# Designing a nanobody against the helix and strand face of SmE

## The problem at this site

The target is small nuclear ribonucleoprotein E (SmE), a core component of the spliceosome's Sm ring. The binder is a nanobody, and both chains are numbered sequentially along the sequences shown.

Target sequence: MSSHKATGKKSMLPPINLIFKYLQQQSPVTIWLYEQTQSRIQGKIRGFDEFMNIVIDDAVEISTKDGSKEELGRILLKGDNITLISSLDV

Starting binder sequence: QVQLVESGGGLVQAGGSLRLSCVVSGSISYLIMMGWYRQAPGKQRELVAAIGSSGRTAYVDSVKGRFTISKDNAKKTVYLQMNSLKPEDTADYFCNLLSYSETILDVWGQGTQVTVSS

Computed backbone of the complex, before any changes:
């Protein structure tokens, strides 16, 4: 269950066009995870599906408190754990 | 253990049409999310179209309205119908798996060459 589910739908599908755009442009993204507000994931989208299961290349976990970084390489994020995806604007 | 075979490319005059095919074989049961990429000489490979398991599609603006991605799950085949072709569409075209299983995402076929003459 996610506190940032879009309005009123039981089976929410992510906006395929937005994720497509991030991948196509090779735009770095910031990803926030459910119930993990003290860190975020940054990287580039390599693959995705309609359920927001997303493969991230060059993934880095960044602490919100002190900015410390942990390099994770290529990871798979399951859509149920993703709260928000945005362009990198930090 | 997954193989991708593209076909249907060729030489065509501007304004013409081609239909590309991509057959996916190996240890994969469903086409969950597929994309078509293209790579012009000296440029990076770029994603131009994608299709998901529900049939939802996405396209880069430069091909929207001209290209149509589709699939046949029973044949494990993805298609790209290219209409109103322009010289700037000249490239090698590749299909690729976009979803799940990180190791499969690095598998590429040989591609199929599309050349659009003026």
């Amino acid at each position: 269950m996610s506190s940032h589910k879009a309005t009123g739908k039981k089976s929410m599908l992510p906006p395929i066009n937005l994720i497509f755009k991030y991948l196509q442009q090779q735009s770095p993204v910031t990803i926030w995870l459910y119930e993990q507000t003290q860190s975020r994931i940054q990287g580039k989208i390599r693959g995705f599906d309609e359920f927001m299961n997303i493969v991230i290349d060059d993934a880095v976990e960044i602490s919100t408190k002190d900015g410390s970084k942990e390099e994770l390489g290529r990871i798979l994020l399951k859509g149920d754990n993703i709260t928000l995806i945005s362009s990198l604007d930090v | 253990q997954v193989q991708l075979v593209e076909s249907g490319g060729g030489l065509v005059q501007a304004g013409g049409s081609l239909r590309l095919s991509c057959v996916v074989s190996g240890s994969i049961s469903y086409l969950i999310m597929m994309g078509w990429y293209r790579q012009a000489p000296g440029k990076q490979r770029e994603l131009v179209a994608a299709i998901g398991s529900s049939g939802r599609t996405a396209y880069v603006d430069s091909v929207k309205g001209r290209f149509t991605i589709s699939k046949d799950n029973a044949k494990k085949t993805v298609y790209l119908q290219m209409n109103s072709l322009k010289p700037e569409d000249t490239a090698d075209y590749f299909c690729n798996l976009l979803s799940y299983s990180e190791t499969i995402l690095d598998v590429w076929g040989q591609g199929t060459q599309v050349t659009v003459s003026s």

The site poses a mixed chemical problem. One side is greasy: I16, F20 and L23 of the target's helix lie near F48 on a strand. Next to that patch sit two acids, D49 and E50, and further along are two bases, R46 and R74, with V55 and L76 close by. A binder has to bury the greasy part without stranding a charge there, and satisfy acids and bases at opposite ends of the same surface.

The starting nanobody spreads across all of this. CDR2 covers the helix and E50, while CDR3 runs along the strands toward R46 and R74. The structures and binding effects described here are all computed; they are likely, but no experiment has verified them.

## CDR2 over the target's helix

The first variant is R56T/A58L, two mutations in CDR2. In the starting design, R56 packs on the target's L13, and A58 makes small contacts with N17 and F20 on the helix. Under R56T/A58L, binding to the target is predicted to be better, so both mutations enter the template. T56 now hydrogen-bonds to E50 and packs against it, while L58 reaches I16, N17, F20 and F48. A larger greasy side chain probably suits this greasy patch, though the pair was not separated and the share of each mutation is unknown.

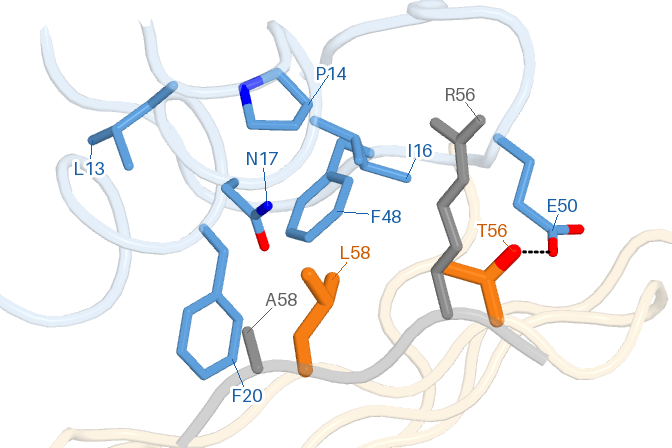
The R56T/A58L mutations with target residues L13, P14, I16, N17, F20, F48 and E50; the old side chains are gray, the new ones orange and the target's residues blue. The close-ups each come from a single predicted structure, whose polar contacts are dashed; some don't hold up in repeat predictions, and the text doesn't count them.

Next comes S53W/L58E. S53, at the tip of CDR2, hydrogen-bonds to the target's E50 through both its backbone and its side chain; L58 is the leucine just installed against the helix and F48. S53W/L58E was evaluated for its effect on binding to the target, and the predicted call is unfavorable. The template stands. W53 keeps only the backbone hydrogen bond to E50, and E58 still touches I16, N17 and F20 but loses F48. Placing a charged group among greasy residues is a plausible cost, although the tryptophan may contribute too.

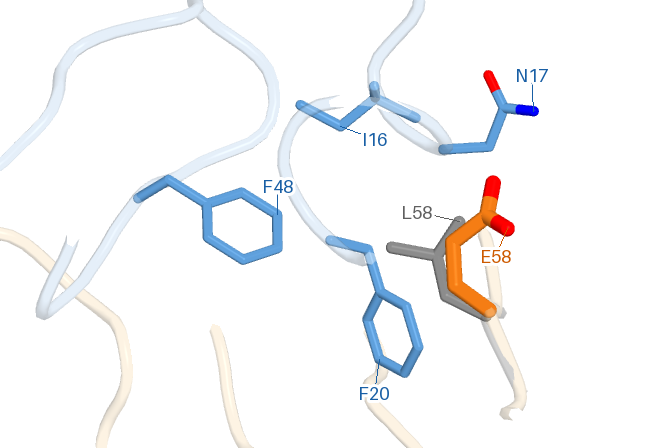
The L58E mutation with target residues I16, N17, F20 and F48.

L58D tests an acid at position 58 by itself, replacing the same leucine and its contacts with I16, N17, F20 and F48. The L58D change seems to hurt badly in the model, and leucine stays in the template. The prediction no longer settles on a reliable placement for the binder, so there are no new contacts to interpret. The likely reason is that aspartate is both charged and too short to replace the leucine's greasy surface.

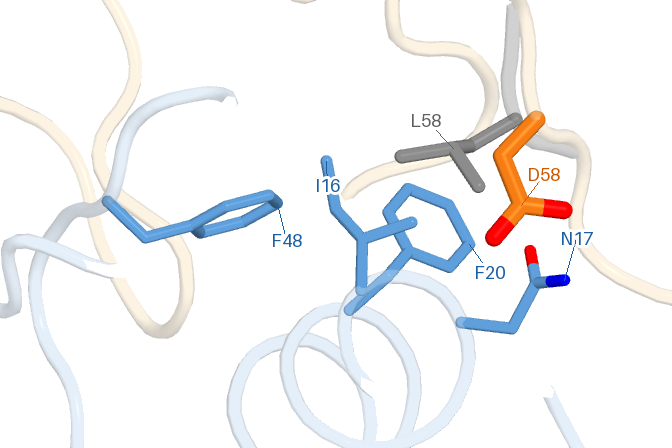
The L58D mutation, laid onto the earlier design's pose, with target residues I16, N17, F20 and F48.

## The acidic end of CDR3

E102D/D106K changes two acids in CDR3 that face the target's R74. E102 packs on that arginine, and D106 forms a salt bridge with it. If the binder is given E102D/D106K, it will likely bind the target far worse, and the template keeps both original acids. Here too the model finds no dependable placement, so individual contacts cannot be compared. E102D preserves the negative charge, whereas D106K puts a positive charge where an acid had paired with R74. That reversal is the more obvious suspect, but the two mutations were not tested apart.

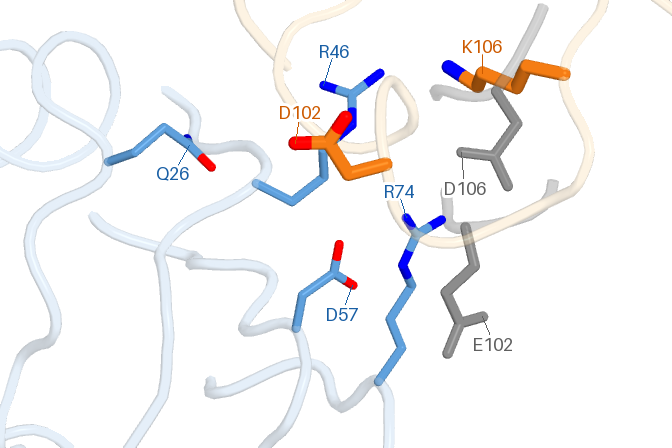
The E102D/D106K mutations, laid onto the earlier design's pose, with target residues Q26, R46, D57 and R74.

## The CDR2 tip, opposite E50

G52S/S53A moves a hydroxyl group one position along the CDR2 tip. G52 makes only marginal contact with the target's E50, while S53 hydrogen-bonds to it through backbone and side chain. The verdict on G52S/S53A is unchanged predicted binding, and the template is left as it was. S52 picks up a hydrogen bond and packing with E50, but A53 keeps little contact and T56 loses its own hydrogen bond to the same residue. The polar contacts appear to be redistributed more than increased.

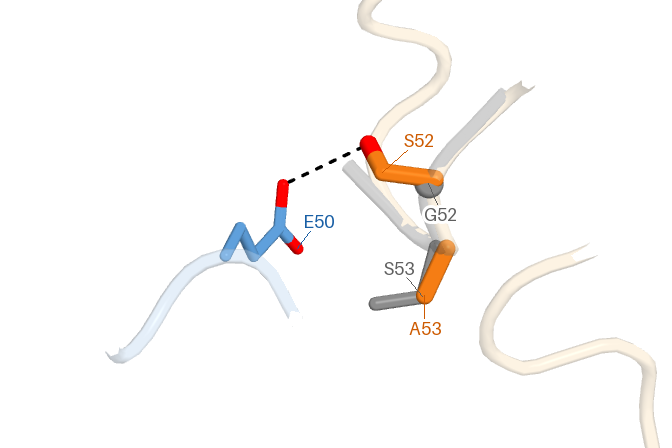
The G52S/S53A mutations with target residue E50.

G52D/L97W pairs the same CDR2 glycine with a CDR3 leucine. G52 lies at the edge of the target's E50, and L97 has only slight contact with R46. Under G52D/L97W, binding to the target is predicted to be far worse, so neither mutation is kept. D52 packs against E50, acid to acid, and the hydrogen bonds from S54 and T56 to E50 disappear. L98 gains packing on F48, while W97 touches R46 no more than the leucine did. Repulsion between like charges is a reasonable explanation, with the caveat that W97 came along.

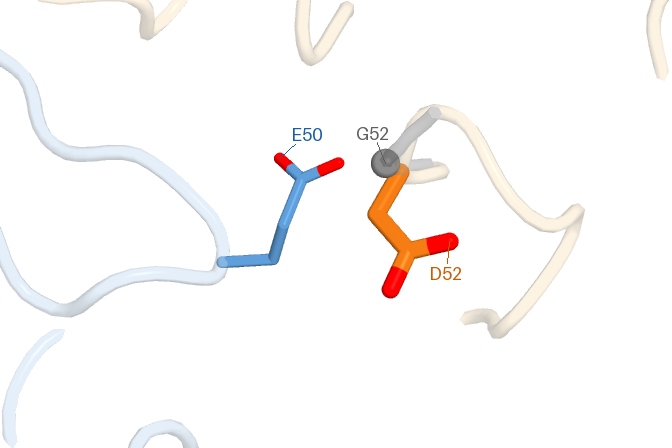
The G52D mutation with target residue E50.

G52S/S54H returns to serine at 52 and adds a histidine at 54, where the template's serine hydrogen-bonds to the target's E50 through backbone and side chain. G52S/S54H was evaluated for its effect on binding to the target, and the predicted call is unfavorable; the template does not change. H54 hydrogen-bonds to E50 and packs on E50 and F51, and S52 packs on E50 as well. In exchange, S53 loses its backbone hydrogen bond and T56 its hydrogen bond, both to E50. More packing may not repay the lost polar contacts.

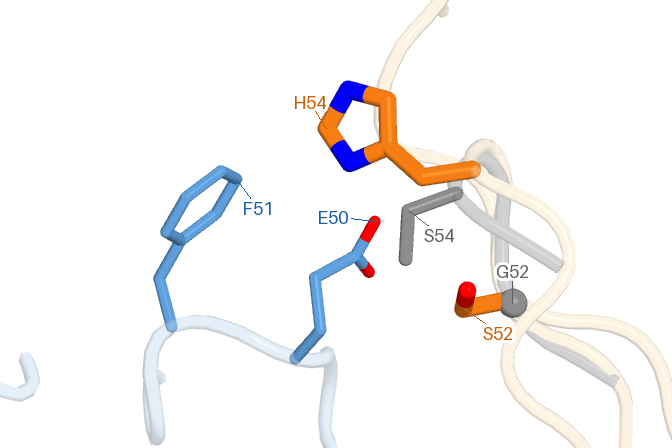
The G52S/S54H mutations with target residues E50 and F51.

S54V/E102L makes two polar positions greasy. S54 has the E50 hydrogen bonds just described, and E102, in CDR3, packs on the target's R74. The S54V/E102L change seems to do nothing to predicted binding, and the template carries on without it. V54 retains the backbone hydrogen bond to E50 and packs on it. L102 packs on V55 and R74, and its backbone hydrogen-bonds to R74. Greasy contact may offset the lost polar and charged groups here, so E102 does not look indispensable.

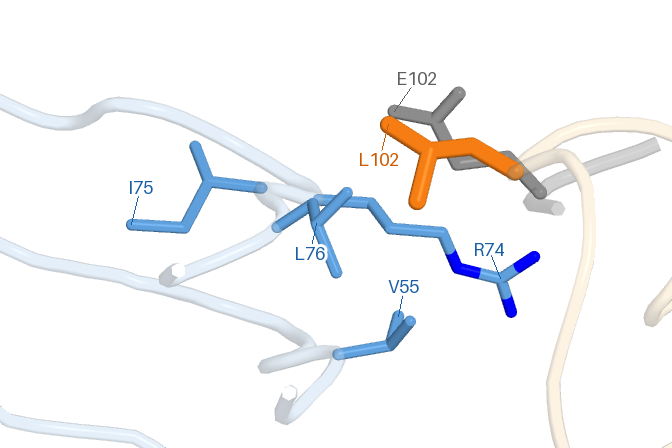
The E102L mutation with target residues V55, R74, I75 and L76.

## CDR3 along the strands

L98W enlarges a CDR3 residue whose backbone pairs with the backbone of the target's F48. If the binder is given L98W, it will likely bind the target worse, and L98 remains in the template. The backbone hydrogen bond to F48 is gone, and W98 only grazes R46. Nearby, L105 also loses its contacts with R46 and V55. The indole is probably too bulky for CDR3 to keep its place along the strand.

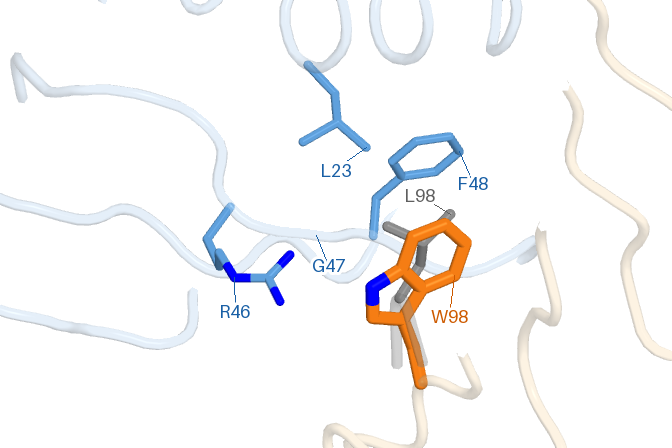
The L98W mutation with target residues L23, R46, G47 and F48.

S54R/Y100D changes both ends of the interface. S54 hydrogen-bonds to the target's E50, and Y100, in CDR3, packs on D49, N53 and L76. The verdict on S54R/Y100D is improved predicted binding, and both mutations join the template. R54 packs on E50 and F51 and keeps its backbone hydrogen bond to E50, while G55 and T56 add backbone hydrogen bonds to E50. D100 keeps its packing on L76 but sits near D49, another acid. A positive charge beside E50 is the easier change to rationalize, yet the gain belongs to the pair.

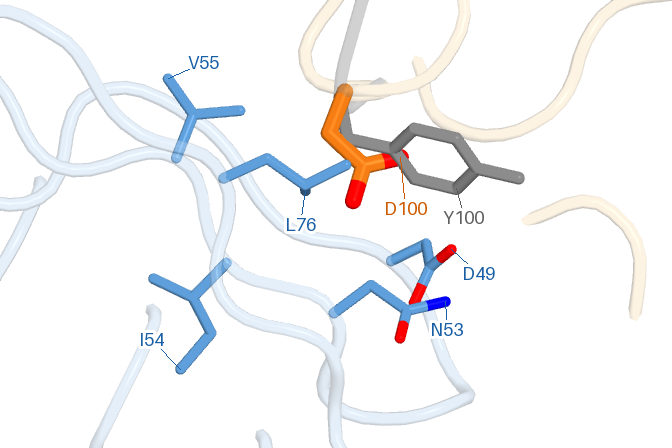
The Y100D mutation with target residues D49, N53, I54, V55 and L76.

L98I is a subtler change at position 98, moving a branch of the side chain closer to the backbone. The leucine it replaces has the backbone pairing with the target's F48. Under L98I, binding to the target is predicted to be worse, so the template retains leucine. I98 keeps that pairing and packs on G47 and F48, but N96 loses its hydrogen bond to R46. The altered side-chain shape may disturb its neighbor, though the contacts explain the drop only in part.

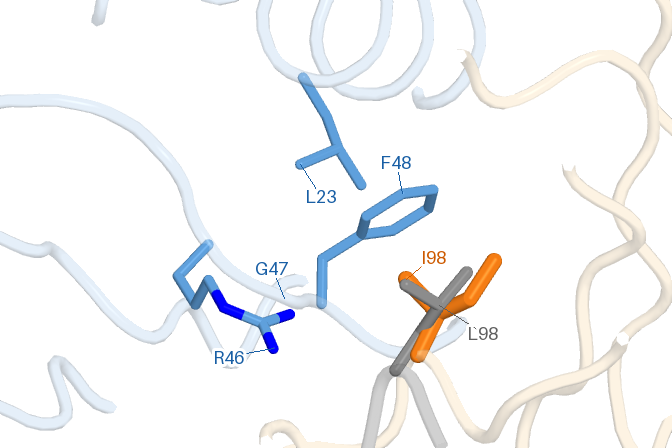
The L98I mutation with target residues L23, R46, G47 and F48.

## CDR1 and the outer loop positions

I32R/G55S combines CDR1 and CDR2. I32 lies at the fringe of the target's D49 and E50, and G55 gives E50 a backbone hydrogen bond. I32R/G55S was evaluated for its effect on binding to the target, and the predicted call is neutral; the template stays the same. R32 forms a salt bridge with D49, but S55 gives up the hydrogen bond and makes only faint contact with E50. A gain and a loss may be cancelling, which the combined variant cannot prove.

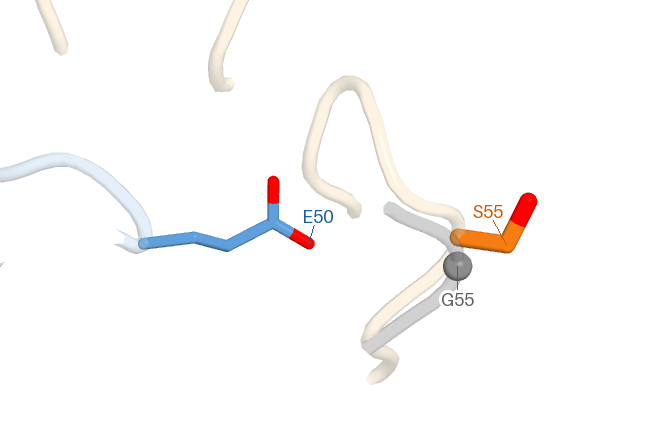
The G55S mutation with target residue E50.

Y59I/D100L changes a tyrosine at the end of CDR2 that scarcely meets the target's F20, and the CDR3 aspartate that packs on L76 near D49. The Y59I/D100L change seems to hurt predicted binding, and neither mutation is adopted. I59 is as peripheral as the tyrosine was, while L100 loses L76 and comes only marginally close to V55. M33 gains packing on E50. Removing the acid from beside D49 evidently does not suffice when the L76 contact goes with it, though Y59I could also contribute.

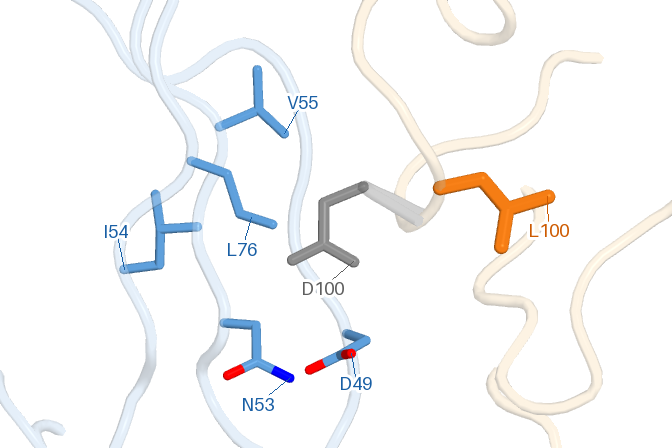
The D100L mutation with target residues D49, N53, I54, V55 and L76.

## Position 52 and its neighbors

G52L puts a greasy side chain at the CDR2 glycine, which makes only marginal contact with the target's E50. If the binder is given G52L, it will likely bind the target better, and L52 enters the template. It packs on F48, D49 and E50, and the whole binder shifts on the surface. Y30 now hydrogen-bonds to and packs on D49, and I32 reaches F48, while M33 leaves F48 and D49 and A50 leaves F20. Added greasy surface against F48 is the probable benefit, although the shift makes it hard to assign the gain to one contact.

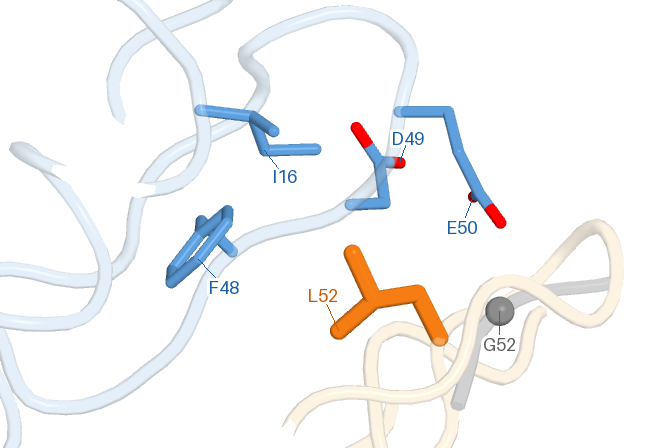
The G52L mutation with target residues I16, F48, D49 and E50.

T56R/L98I revisits two positions in the shifted arrangement. T56 hydrogen-bonds to the target's E50 through backbone and side chain and packs on it; L98 now packs on R46, G47 and V55. The verdict on T56R/L98I is unchanged predicted binding, so the template keeps T56 and L98. R56 holds the backbone hydrogen bond and the packing but not the side-chain hydrogen bond, and I98 loses only G47. L52 also gains I16. Most of the contact survives, which fits the neutral result.

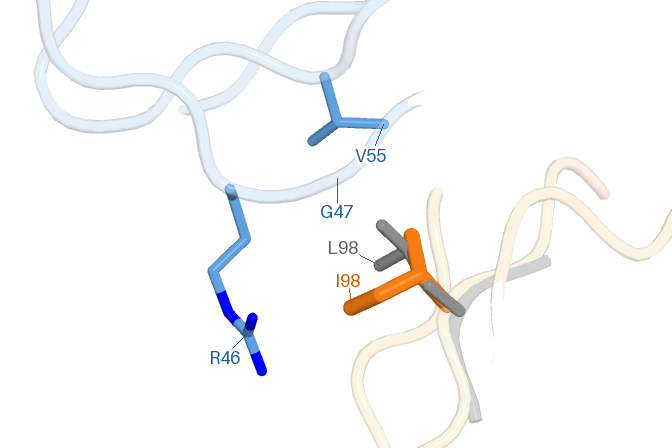
The L98I mutation with target residues R46, G47 and V55.

I32V/L52I trims the CDR1 isoleucine that packs on the target's F48 and reshapes the leucine that packs on F48, D49 and E50. Under I32V/L52I, binding to the target is predicted to be worse, and the template holds on to I32 and L52. Both new residues keep the contacts of the old ones, and S53 even gains a hydrogen bond to E50. Y30 loses its packing on D49. The contacts do not fully account for the drop; a poorer fit of the altered greasy side chains is possible.

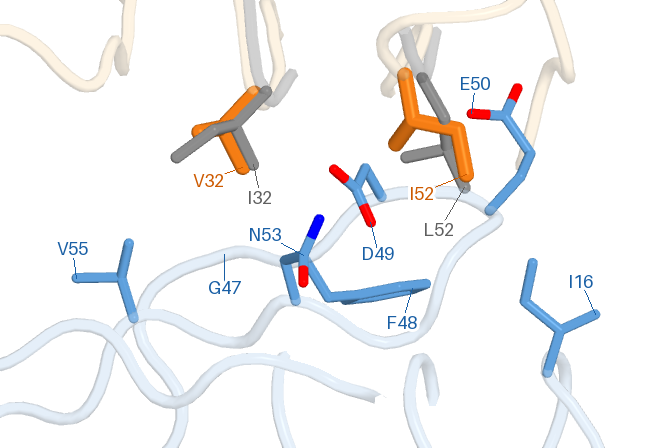
The I32V/L52I mutations with target residues I16, G47, F48, D49, E50, N53 and V55.

## Position 100 against L76

D100V replaces the CDR3 aspartate, which packs on the target's L76, with a small greasy residue. D100V was evaluated for its effect on binding to the target, and the predicted call is neutral, leaving D100 in the template. V100 also packs on L76, and I32 gains packing on D49. Keeping the L76 contact probably matters more here than the charge.

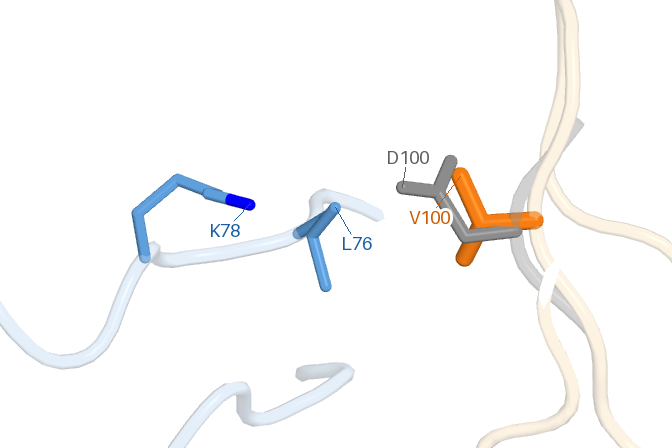
The D100V mutation with target residues L76 and K78.

## The resulting design

The best design carries G52L, S54R, R56T, A58L and Y100D. It is predicted to bind far better than the starting nanobody, with a confidently modelled interface.

Final binder sequence: QVQLVESGGGLVQAGGSLRLSCVVSGSISYLIMMGWYRQAPGKQRELVAAILSRGTTLYVDSVKGRFTISKDNAKKTVYLQMNSLKPEDTADYFCNLLSDSETILDVWGQGTQVTVSS

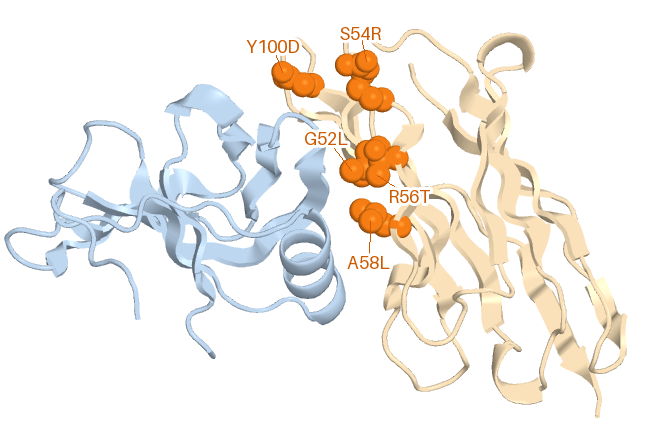
The whole final complex, with the target in pale blue, the binder in pale orange and the side chains that differ from the start as orange spheres.

## What this target wants from a binder

The predictions favor a greasy CDR2 over the target's helix and F48. Leucine at 58 is the clearest case: aspartate there is strongly disfavored by itself, and glutamate also fares poorly in a pair. At 52, leucine is favored over glycine, serine brings no gain in either pairing, and the pairs containing aspartate or isoleucine do worse. L47 and V60 in the framework extend this greasy contact to F20.

Around E50, the predictions favor backbone hydrogen bonds from positions 53 to 56, with a positive or neutral side chain nearby. Arginine at 54 belongs to an improving pair, and threonine at 56 does too, but arginine at 56 looks tolerable in a neutral pair. Extra acid facing E50 is best avoided.

Toward R46 and R74, the predictions favor acid at 106, which bridges both arginines in the final model; lysine there appears in a badly failing pair. Position 102 seems more forgiving. Leucine is the safest choice at 98, since tryptophan is predicted to hurt and isoleucine's effect depends on the surrounding design. At 100, aspartate and valine look equivalent as long as L76 stays covered.